# Side-chain swaps in an antibody Fv against a Halobacteriovorax marinus exported protein

The starting design was an antibody Fv set against a mostly helical site on an exported protein from Halobacteriovorax marinus, shown here as what may be a single domain. All structures and changes in binding were predicted by computation, and none was measured.

Target: MKKLITICALAASFTTFADCTNSFNKGVTQYNLGASYFQDGMNHYQRAVDESRGQGRRSIICEALLKSNTGFDVATRSFLSCTTAFGEAASSCSGTTGQIARDNQQTCAENHSVSEDNYAAILETLKATCFGEEGNTLINTVVRSL

Starting design: VH: EVKLLESGPGLVQPSQTLSLTCTVSGFSLTSYILSWVRQPPGKGLEWIAAIWKLGVKSYNSALKSRLSINRDTSKSQVFLKMNSLQTEDTAIYFCTRNKSSSKENYWGPGTMVTVSS VL: DIQMTQSPPSLSASLGDKVTITCQASQDIFIQLAWYQQKPGKAPRQLIRYASSLGLGTPSRFSGSGSGRDFSFSISNVASEDIASYYCLQSQSPSTFGAGTKLEIK

The two are predicted to dock like this:
């Protein structure tokens, strides 16, 4: 997952800078949300791996895989939102700030694609590991608790 | 049926610009990642560039200053340009299709490009 | 760019052997790694995706494992049709191939 280029706090001195600042800050907010859920996705996958190497309790493995998949799903949507927000900032910000917004837009778009790929990969693993009557019941229970 | 076909010049001179086209059928370019990969004779595979579903482009950083990838979604074509060709750019050039996942991976047959005086 | 260190560069095996090829990533790539087979004069063929998931039509004697930075690929019961070069590919952006492993049969 690629990291954002950050800027020191922008001083908003005119209304045109307010539009730039608002879009840029929205991009940062959506990036941070996406990064948090991306990390959750990886952490829950590691929980599934650790359980499979330990006691191997299927209900625990499948709960972790489902939460991993959910984390990457939310990350996918958040990184799409930051792509849009930094695209708007690239249009409204000028100079160095505009260029950073374009670079951050690319970072968000790449993280969106990586998150979407991880979502698909974990979903495939979830289906292969947890598919069946017992696994379907556990998946439904976890989905409802989310 | 999914098909990919590379086309371009067979022989080019050093310092010229290489232009390659990948023509695809059986899928929409906006649903998949399209990549260019090359293989010099007797050597390994080298990933060059990709254009992603949202139109974002990525490049091998060692080659980035000489590369441009573009697409025309209405013609189902992906284009690769490489400036300032050198003899070490001699390779078979492949286009390949990946989804965000690598689940359904398709390759063209490749096109040979020779860079020589 | 993420570096992929693939070992060994070449391998010689007898029919029926088990062989193992490794790839190490310079940073965490989670499970975004695929294994490719390439026979001379042909385009590569994907055998394994997501580090361990067999592709459609991949014989069960092929396997892969790993996550994070360390990945391995194994062929059990090596057959004559397995004579090829093998590559790992990390599929993040930008993507990177390993240097390859040439498998020969004694």
């Amino acid at each position: 997952m690629k990291k954002l280029i950050t800027i020191c706090a922008l001083a908003a001195s005119f209304t045109t800078f307010a539009d730039c600042t608002n879009s840029f800050n929205k991009g940062v907010t959506q990036y941070n949300l996406g990064a948090s859920y991306f990390q959750d996705g990886m952490n829950h996958y590691q929980r599934a791996v650790d359980e499979s190497r330990g006691q191997g309790r299927r209900s625990i493995i499948c709960e972790a895989l489902l939460k991993s998949n959910t984390g990457f799903d939310v990350a996918t949507r958040s990184f799409l939102s930051c792509t849009t927000a930094f695209g708007e900032a690239a249009s409204s910000c000028s100079g160095t700030t505009g260029q950073i917004a374009r670079d951050n837009q690319q970072t968000c778009a790449e993280n969106h694609s990586v998150s979407e790929d991880n979502y698909a990969a974990i979903l495939e693993t979830l289906k292969a590991t947890c598919f069946g009557e017992e696994g379907n019941t556990l998946i439904n229970t976890v989905v409802r608790s989310l | 049926e999914v098909k990919l076909l590379e086309s371009g010049p067979g022989l080019v001179q050093p310092s010229q610009t290489l232009s390659l086209t990948c023509t695809v059928s059986g899928f929409s370019l906006t649903s998949y990642i399209l990549s260019w990969v090359r293989q010099p004779p007797g050597k390994g595979l080298e990933w060059i560039a990709a254009i992603w579903k949202l139109g974002v482009k990525s490049y091998n950083s060692a080659l980035k200053s000489r590369l441009s990838i573009n697409r025309d979604t209405s013609k189902s074509q992906v284009f690769l340009k490489m400036n300032s060709l050198q003899t070490e750019d001699t390779a078979i050039y492949f286009c390949t299709r990946n989804k965000s996942s690598s689940k359904e991976n398709y390759w063209g047959p490749g096109t040979m490009v020779t860079v020589s005086s | 760019d993420i570096q992929m260190t693939q070992s060994p560069p070449s391998l010689s095996a007898s029919l029926g052997d088990k062989v193992t090829i490794t790839c190490q990533a310079s940073q965490d790539i989670f499970i975004q790694l695929a294994w490719y087979q390439q026979k001379p004069g042909k385009a590569p063929r994907q055998l394994i995706r997501y580090a361990s998931s067999l592709g459609l039509g991949t014989p069960s004697r092929f396997s892969g494992s790993g996550s994070g930075r360390d990945f391995s690929f194994s062929i059990s019961n090596v057959a004559s049709e397995d004579i090829a070069s093998y590559y790992c590919l990390q599929s993040q952006s930008p993507s990177t191939f390993g240097a390859g492993t040439k498998l020969e049969i004694k």

Numbering ran sequentially along each chain, not by an antibody scheme. In CDR-H2, heavy-chain Trp52 lay against target Ser113, Val56 against target Gln106 and Ala109, and Lys57 made a backbone hydrogen bond to target Gln106. Heavy-chain Lys53 and Ser100 met target Glu116 with a salt bridge and a hydrogen bond, respectively.

Light-chain Phe30 sat among target Met42, Tyr45, Phe72, Asn118 and Ile122. Light-chain Ile31 touched target Tyr45, Gln32 target Val114, Tyr50 target Asp117 and Ala121, and Ser93 target Glu110. Light-chain framework Arg49 formed a salt bridge with target Glu124. Each design was built on and compared with the baseline, the best design up to that point.

## Heavy-chain Val56Ile + light-chain Ser53Arg

Heavy-chain Val56 rested on target Gln106 and Ala109, while light-chain Ser53 grazed target Glu124. Due to these swaps, the predicted interaction was undermined, and the starting design remained the baseline.

The variant had no reliable pose. Isoleucine may have crowded the target helix, and arginine evidently did not compensate despite the nearby glutamate, but either swap could have been responsible.

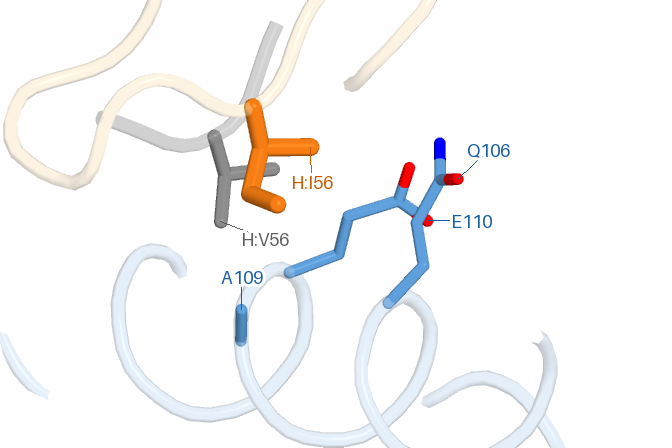
Heavy-chain Val56Ile beside target Gln106, Ala109 and Glu110, with the old side chain gray, the new one orange and target residues blue. Each close-up shows one of several predicted models, with close polar atoms joined by dashes; the text counts only contacts that most of the models share.

## Heavy-chain Leu54Tyr + light-chain Ser91Tyr

Heavy-chain Leu54 brushed target Leu80 and His112, and light-chain Ser91 had no consistent contact. The call on predicted binding for the two tyrosines: far worse.

No convincing complex emerged, and both were dropped. A rigid ring may have been too bulky at either position, although the sparse original contacts offered little explanation.

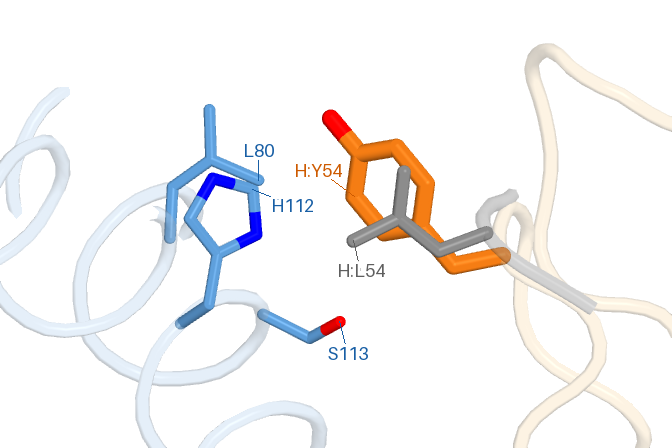
Heavy-chain Leu54Tyr with target Leu80, His112 and Ser113.

## Heavy-chain Trp52Asn + Val56Ala + Lys57Arg + light-chain Ile31Leu

Heavy-chain Trp52 lay on target Ser113, Val56 on target Gln106 and Ala109, and Lys57 bonded through backbone to target Gln106. Light-chain Ile31 touched target Tyr45. Checked in silico, the set looked like a binder upgrade, and all four swaps entered the baseline.

Heavy-chain Asn52 hydrogen-bonded to the backbone of target Ala109, Ala56 touched target Ala109 and Glu110, and Arg57 kept the backbone bond. Light-chain Leu31 met target Ala121, while light-chain Ser93 lost target Glu110. The unchanged heavy-chain Leu54 now packed against target Leu80, Thr83 and Ala109. Smaller side chains may have let CDR-H2 settle closer, though no single swap could be credited.

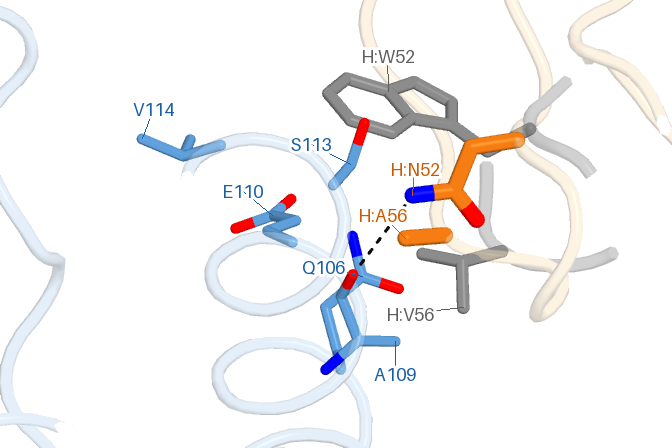
Heavy-chain Trp52Asn + Val56Ala with target Gln106, Ala109, Glu110, Ser113 and Val114.

## Heavy-chain Ala56Asn + light-chain Ser91Tyr

Heavy-chain Ala56 sat against target Ala109 and Glu110, and light-chain Ser91 just reached target Lys2. With these swaps made, the binder was predicted to bind far worse, so the baseline stood.

Its placement was uncertain. Asparagine may have been too large and polar for a spot filled by a methyl group, but light-chain Tyr91, now in a second losing design, was also suspect.

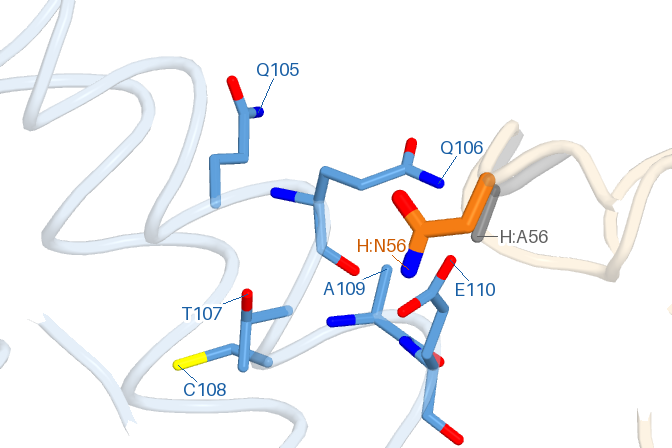
Heavy-chain Ala56Asn laid onto the baseline pose, near target Gln106, Ala109 and Glu110.

## Heavy-chain Gly55Leu + Ala56Tyr + Ser101Leu + light-chain Tyr50Arg

Heavy-chain Gly55 skimmed target Gln106, Ala56 touched target Ala109 and Glu110, and Ser101 skimmed target Ala120. Light-chain Tyr50 hydrogen-bonded to target Asp117 and covered target Ala120, Ala121 and Glu124. Of the two, baseline and variant, the better predicted binder was the baseline, by far.

No dependable pose was found. Added bulk in the close-fitting CDR-H2 and loss of a flat ring over the target alanines were both plausible causes.

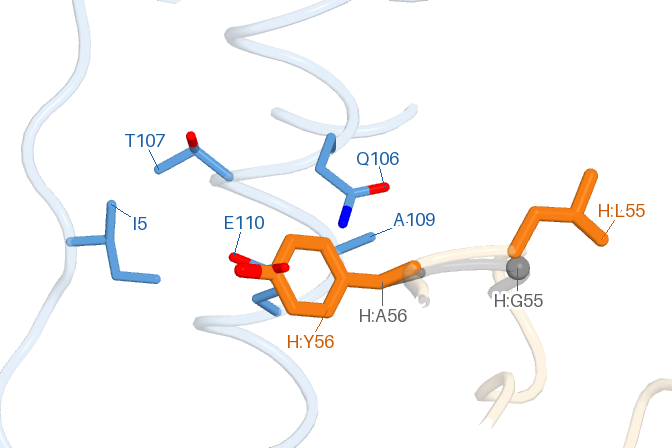
Heavy-chain Ala56Tyr + Gly55Leu laid onto the baseline pose, near target Gln106, Ala109 and Glu110.

## Heavy-chain Ser100Thr + light-chain Phe30Gln

Heavy-chain Ser100 touched target Glu116 and hydrogen-bonded to target Asp117. In this baseline, light-chain Phe30 contacted target Met1, Tyr45, Asn118, Ala121 and Ile122. With the swaps introduced, the predicted verdict was severe impairment, and neither was kept.

The Fv could not be placed with confidence. Glutamine probably suited the largely nonpolar patch poorly, and threonine's extra methyl may also have interfered.

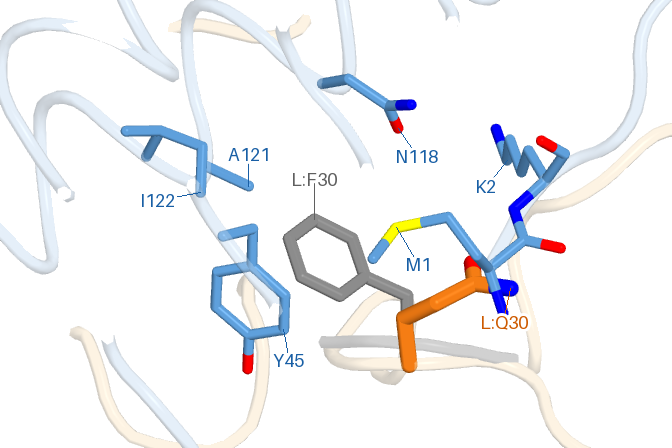
Light-chain Phe30Gln laid onto the baseline pose, near target Tyr45, Asn118, Ala121 and Ile122.

## Heavy-chain Lys53Arg + Ser100Asp + light-chain Asp28Tyr + Phe30His

Heavy-chain Lys53 formed a salt bridge with target Glu116, and Ser100 met target Glu116 and Asp117. Light-chain Asp28 grazed target Met1, while Phe30 occupied the patch around target Tyr45. Due to these swaps, the modelled interaction was badly undermined, and the baseline held.

No pose was trustworthy. Heavy-chain Asp100 would have brought negative charge toward two target carboxylates, and histidine offered a more polar ring than phenylalanine. The individual effects could not be separated.

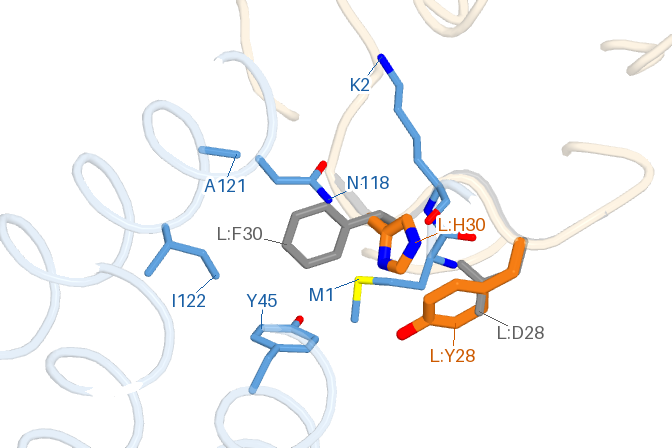
Light-chain Phe30His + Asp28Tyr laid onto the baseline pose, near target Met1, Tyr45 and Ile122.

## Heavy-chain Leu54Phe + light-chain Phe30Trp + Tyr50Phe + Ser91Thr

Heavy-chain Leu54 nestled among target Leu80, Thr83, Ala109 and His112. Light-chain Phe30 lay in the target's Tyr45 patch, Tyr50 bonded to target Asp117, and Ser91 brushed target Lys2. The computed call on binding: far worse, with nothing carried forward.

These conservative-looking swaps left the pose unresolved. Two enlarged well-packed side chains and another removed a hydrogen-bonding hydroxyl, so shape may have mattered as much as hydrophobicity.

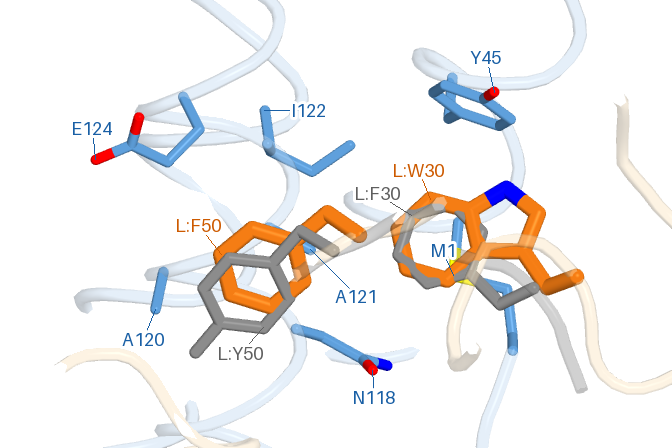
Light-chain Phe30Trp + Tyr50Phe with target Tyr45, Asn118, Ala120, Ala121, Ile122 and Glu124.

## Heavy-chain Lys53Gln + light-chain Phe30Tyr

Heavy-chain Lys53 paired with target Glu116, and light-chain Phe30 leaned on target Tyr45, Ile122 and their neighbours. Checked in silico, the pair looked like a large binder downgrade and was discarded.

No credible complex formed. Neutral glutamine could not preserve the salt bridge, and tyrosine's hydroxyl may have lacked room or a partner.

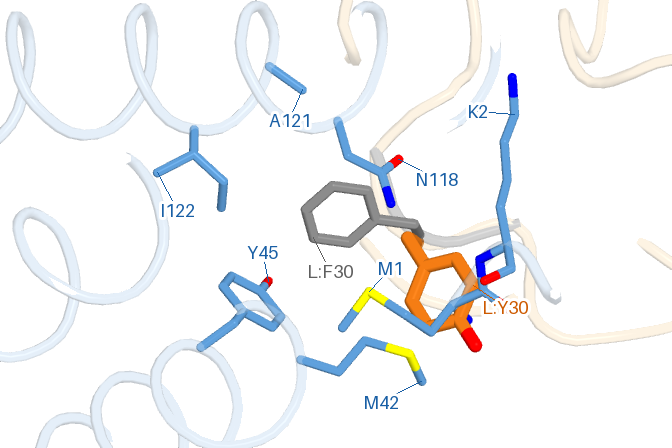
Light-chain Phe30Tyr laid onto the baseline pose, near target Met42, Tyr45, Asn118 and Ile122.

## Heavy-chain Gly55Arg + light-chain Phe30Asn

Heavy-chain Gly55 made marginal contact with target Gln106, whereas light-chain Phe30 spanned the patch from target Tyr45 to Ile122. With both replaced, the binder was expected to bind far worse, and the baseline stayed.

Its position on the target was unclear. Asparagine probably left the patch underfilled, and arginine may have strained a loop shape that glycine allowed.

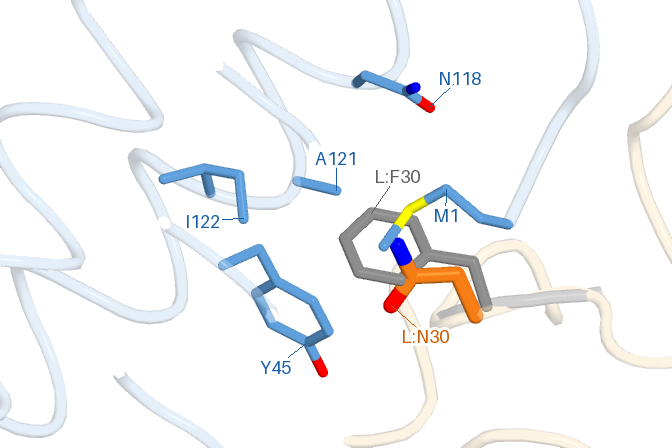
Light-chain Phe30Asn laid onto the baseline pose, near target Tyr45, Asn118, Ala121 and Ile122.

## Heavy-chain Leu54Asn + Ser100Asp

Heavy-chain Leu54 packed against target Leu80, Thr83, Ala109 and His112, and Ser100 sat by target Glu116 and Asp117. Between baseline and variant, the baseline was much the better predicted binder and was retained.

The variant found no settled pose. Lost nonpolar packing at position 54 and charge repulsion at position 100 were each reasonable explanations.

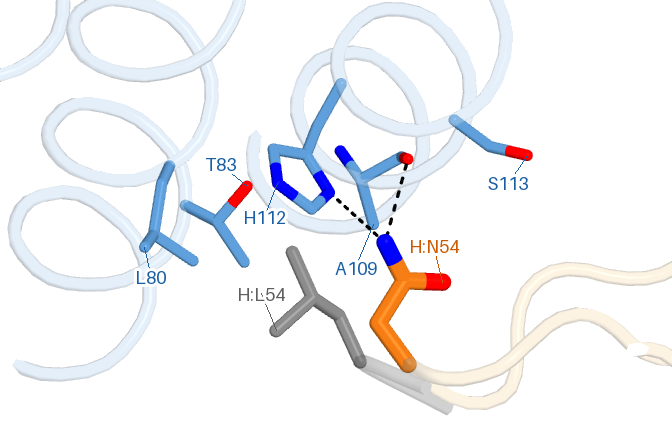
Heavy-chain Leu54Asn with target Leu80, Thr83, Ala109, His112 and Ser113.

## Light-chain Phe30Val + Tyr50Thr

Light-chain Phe30 covered the patch around target Tyr45, and Tyr50 reached along the target helix from Asp117 to Glu124. With these swaps introduced, the computed verdict for binding was major impairment, leaving the baseline unchanged.

No firm pose resulted. Short, branched side chains probably could not span the surfaces the rings had covered.

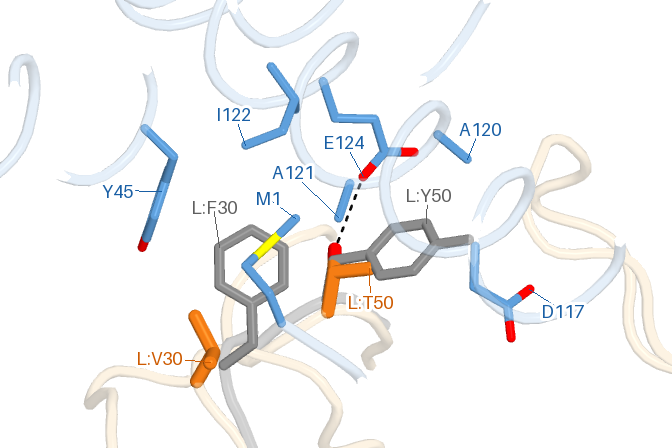
Light-chain Phe30Val + Tyr50Thr with target Tyr45, Asp117, Ala120, Ala121, Ile122 and Glu124.

## Heavy-chain Asn98Arg + Ser100Ala

In CDR-H3, heavy-chain Asn98 had no stable contact, while Ser100 touched target Glu116 and hydrogen-bonded to target Asp117. Due to these swaps, the predicted interaction was greatly reinforced, and this design became the baseline.

Heavy-chain Arg98 formed a salt bridge with target Asp117, and Ala100 lay against target Glu116 and Asp117. A charge pair on this acidic surface plausibly outweighed the lost serine hydrogen bond, although neither swap was tested alone.

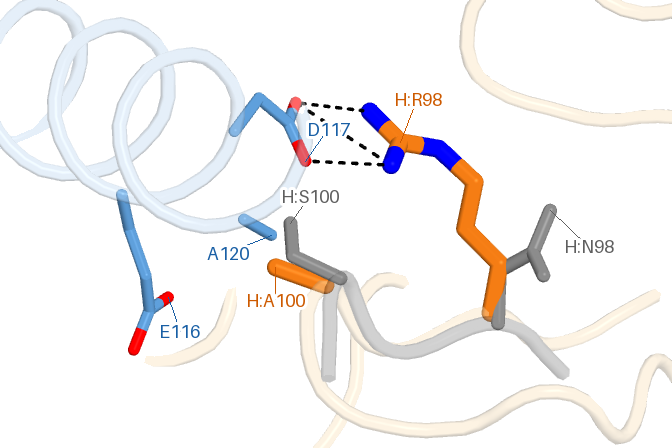
Heavy-chain Ser100Ala + Asn98Arg with target Glu116, Asp117 and Ala120.

## Light-chain Ile29Val + Gln32Arg

Light-chain Ile29 made no lasting contact, and Gln32 now rested on target Asp117 and hydrogen-bonded to target Asn118. The call on predicted binding: better. Both swaps joined the baseline.

Light-chain Arg32 kept the same contacts, Val29 stayed clear of the target, and heavy-chain Ala100 lost target Asp117. The contacts did not explain the gain, though extra positive charge near the acidic helix may have helped.

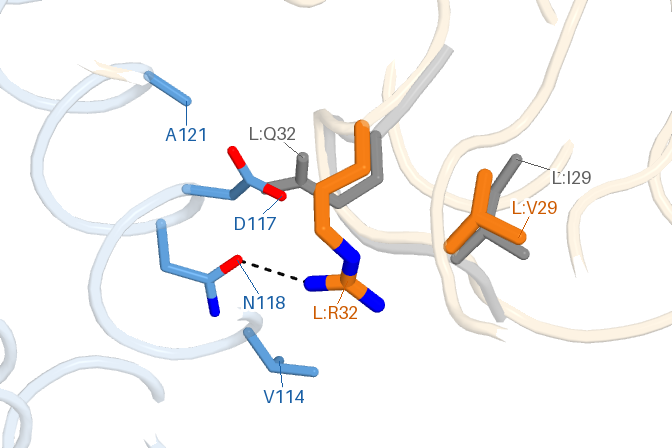
Light-chain Gln32Arg + Ile29Val with target Val114, Asp117, Asn118 and Ala121.

## Light-chain Asp28Lys + Ser53Ile

Light-chain Asp28 grazed target Met1, and Ser53 rested against target Glu124. Checked in silico, this design looked like a binder downgrade and was set aside.

Light-chain Lys28 found no steady partner, Ile53 still touched target Glu124, and heavy-chain Ala100 regained target Asp117. These shifts explained little, although a hydrophobic side chain may have been a poor neighbour for the carboxylate.

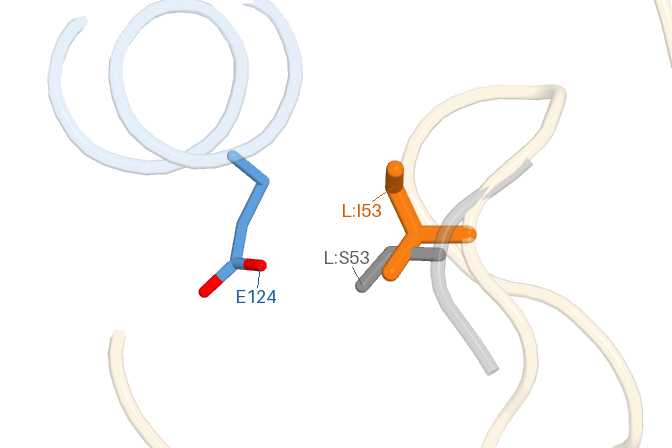
Light-chain Ser53Ile beside target Glu124.

## Light-chain Phe30Leu + Ser91Asp

Light-chain Phe30 by now sat among target Met42, Tyr45, Phe72, Asn118 and Ile122, and Ser91 skimmed target Asp117. With these swaps made, the binder was predicted to bind worse, so the baseline remained.

Light-chain Leu30 kept target Met42, Tyr45 and Asn118 but lost Phe72 and Ile122, suggesting incomplete filling. Light-chain Asp91 still skimmed target Asp117, where like charges may have added a penalty.

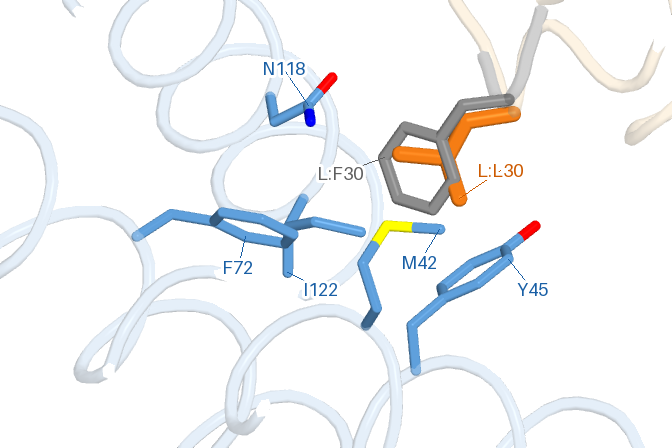
Light-chain Phe30Leu with target Met42, Tyr45, Phe72, Asn118 and Ile122.

## Heavy-chain Ala56Met + light-chain Ser53Val

Heavy-chain Ala56 touched target Ala109, and light-chain Ser53 touched target Glu124. Of the two designs, the baseline was by far the better predicted binder, and it was kept.

The variant lacked a reliable pose. Light-chain Ile53 had preserved one, so crowding by methionine seemed the likelier cause, consistent with the other enlargements at heavy-chain position 56.

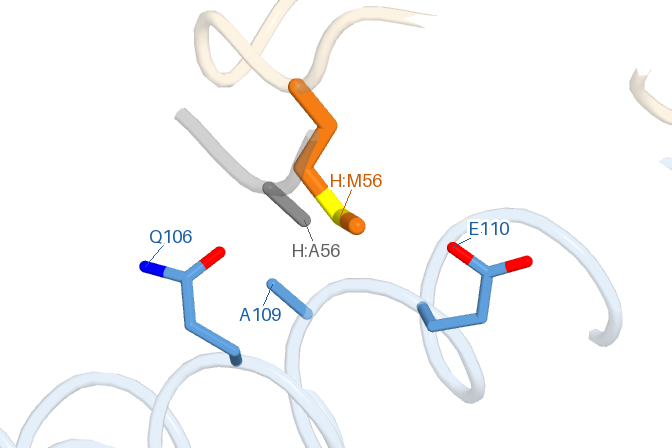
Heavy-chain Ala56Met with target Gln106, Ala109 and Glu110.

## The final design

The best design carried heavy-chain Trp52Asn + Val56Ala + Lys57Arg + Asn98Arg + Ser100Ala and light-chain Ile29Val + Ile31Leu + Gln32Arg. It was predicted to bind far better than the start, with a confidently modelled interface.

Final design: VH: EVKLLESGPGLVQPSQTLSLTCTVSGFSLTSYILSWVRQPPGKGLEWIAAINKLGARSYNSALKSRLSINRDTSKSQVFLKMNSLQTEDTAIYFCTRRKASSKENYWGPGTMVTVSS VL: DIQMTQSPPSLSASLGDKVTITCQASQDVFLRLAWYQQKPGKAPRQLIRYASSLGLGTPSRFSGSGSGRDFSFSISNVASEDIASYYCLQSQSPSTFGAGTKLEIK

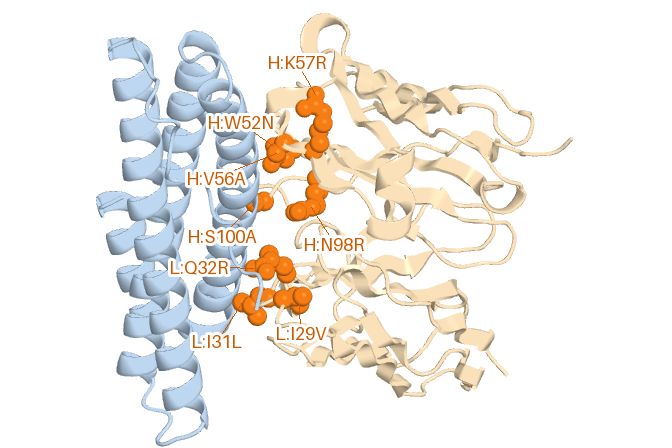
The whole final complex, with the target pale blue, the binder pale orange and side chains that differ from the start as orange spheres.

## What the target wanted from a binder

The predictions favored positive charge placed along the target's acidic helix: heavy-chain Lys53 at target Glu116, heavy-chain Arg98 and light-chain Arg32 at target Asp117, and light-chain Arg49 at target Glu124. Charge alone was not enough, since designs adding it at light-chain positions 28, 50 or 53 fared worse.

They also favored closely fitted packing. Light-chain Phe30 filled the patch of target Met42, Tyr45, Phe72 and Ile122, with light-chain Leu31 alongside. Light-chain Tyr50 covered target Ala120 and Ala121 while bonding to target Asp117, and heavy-chain Leu54 fitted among target Leu80, Thr83, Ala109 and His112. Near target Ala109, compact residues were preferred: heavy-chain Asn52 for its hydrogen bond to the target backbone, with Gly55 and Ala56.

The predictions argued against bulk at heavy-chain positions 55 and 56, acidic residues facing target Glu116 and Asp117, and replacing heavy-chain Lys53 or Leu54 or light-chain Phe30 or Tyr50. Light-chain positions 53 and 91 were best left as serine. Because every design combined swaps, these preferences for individual positions remained inferences.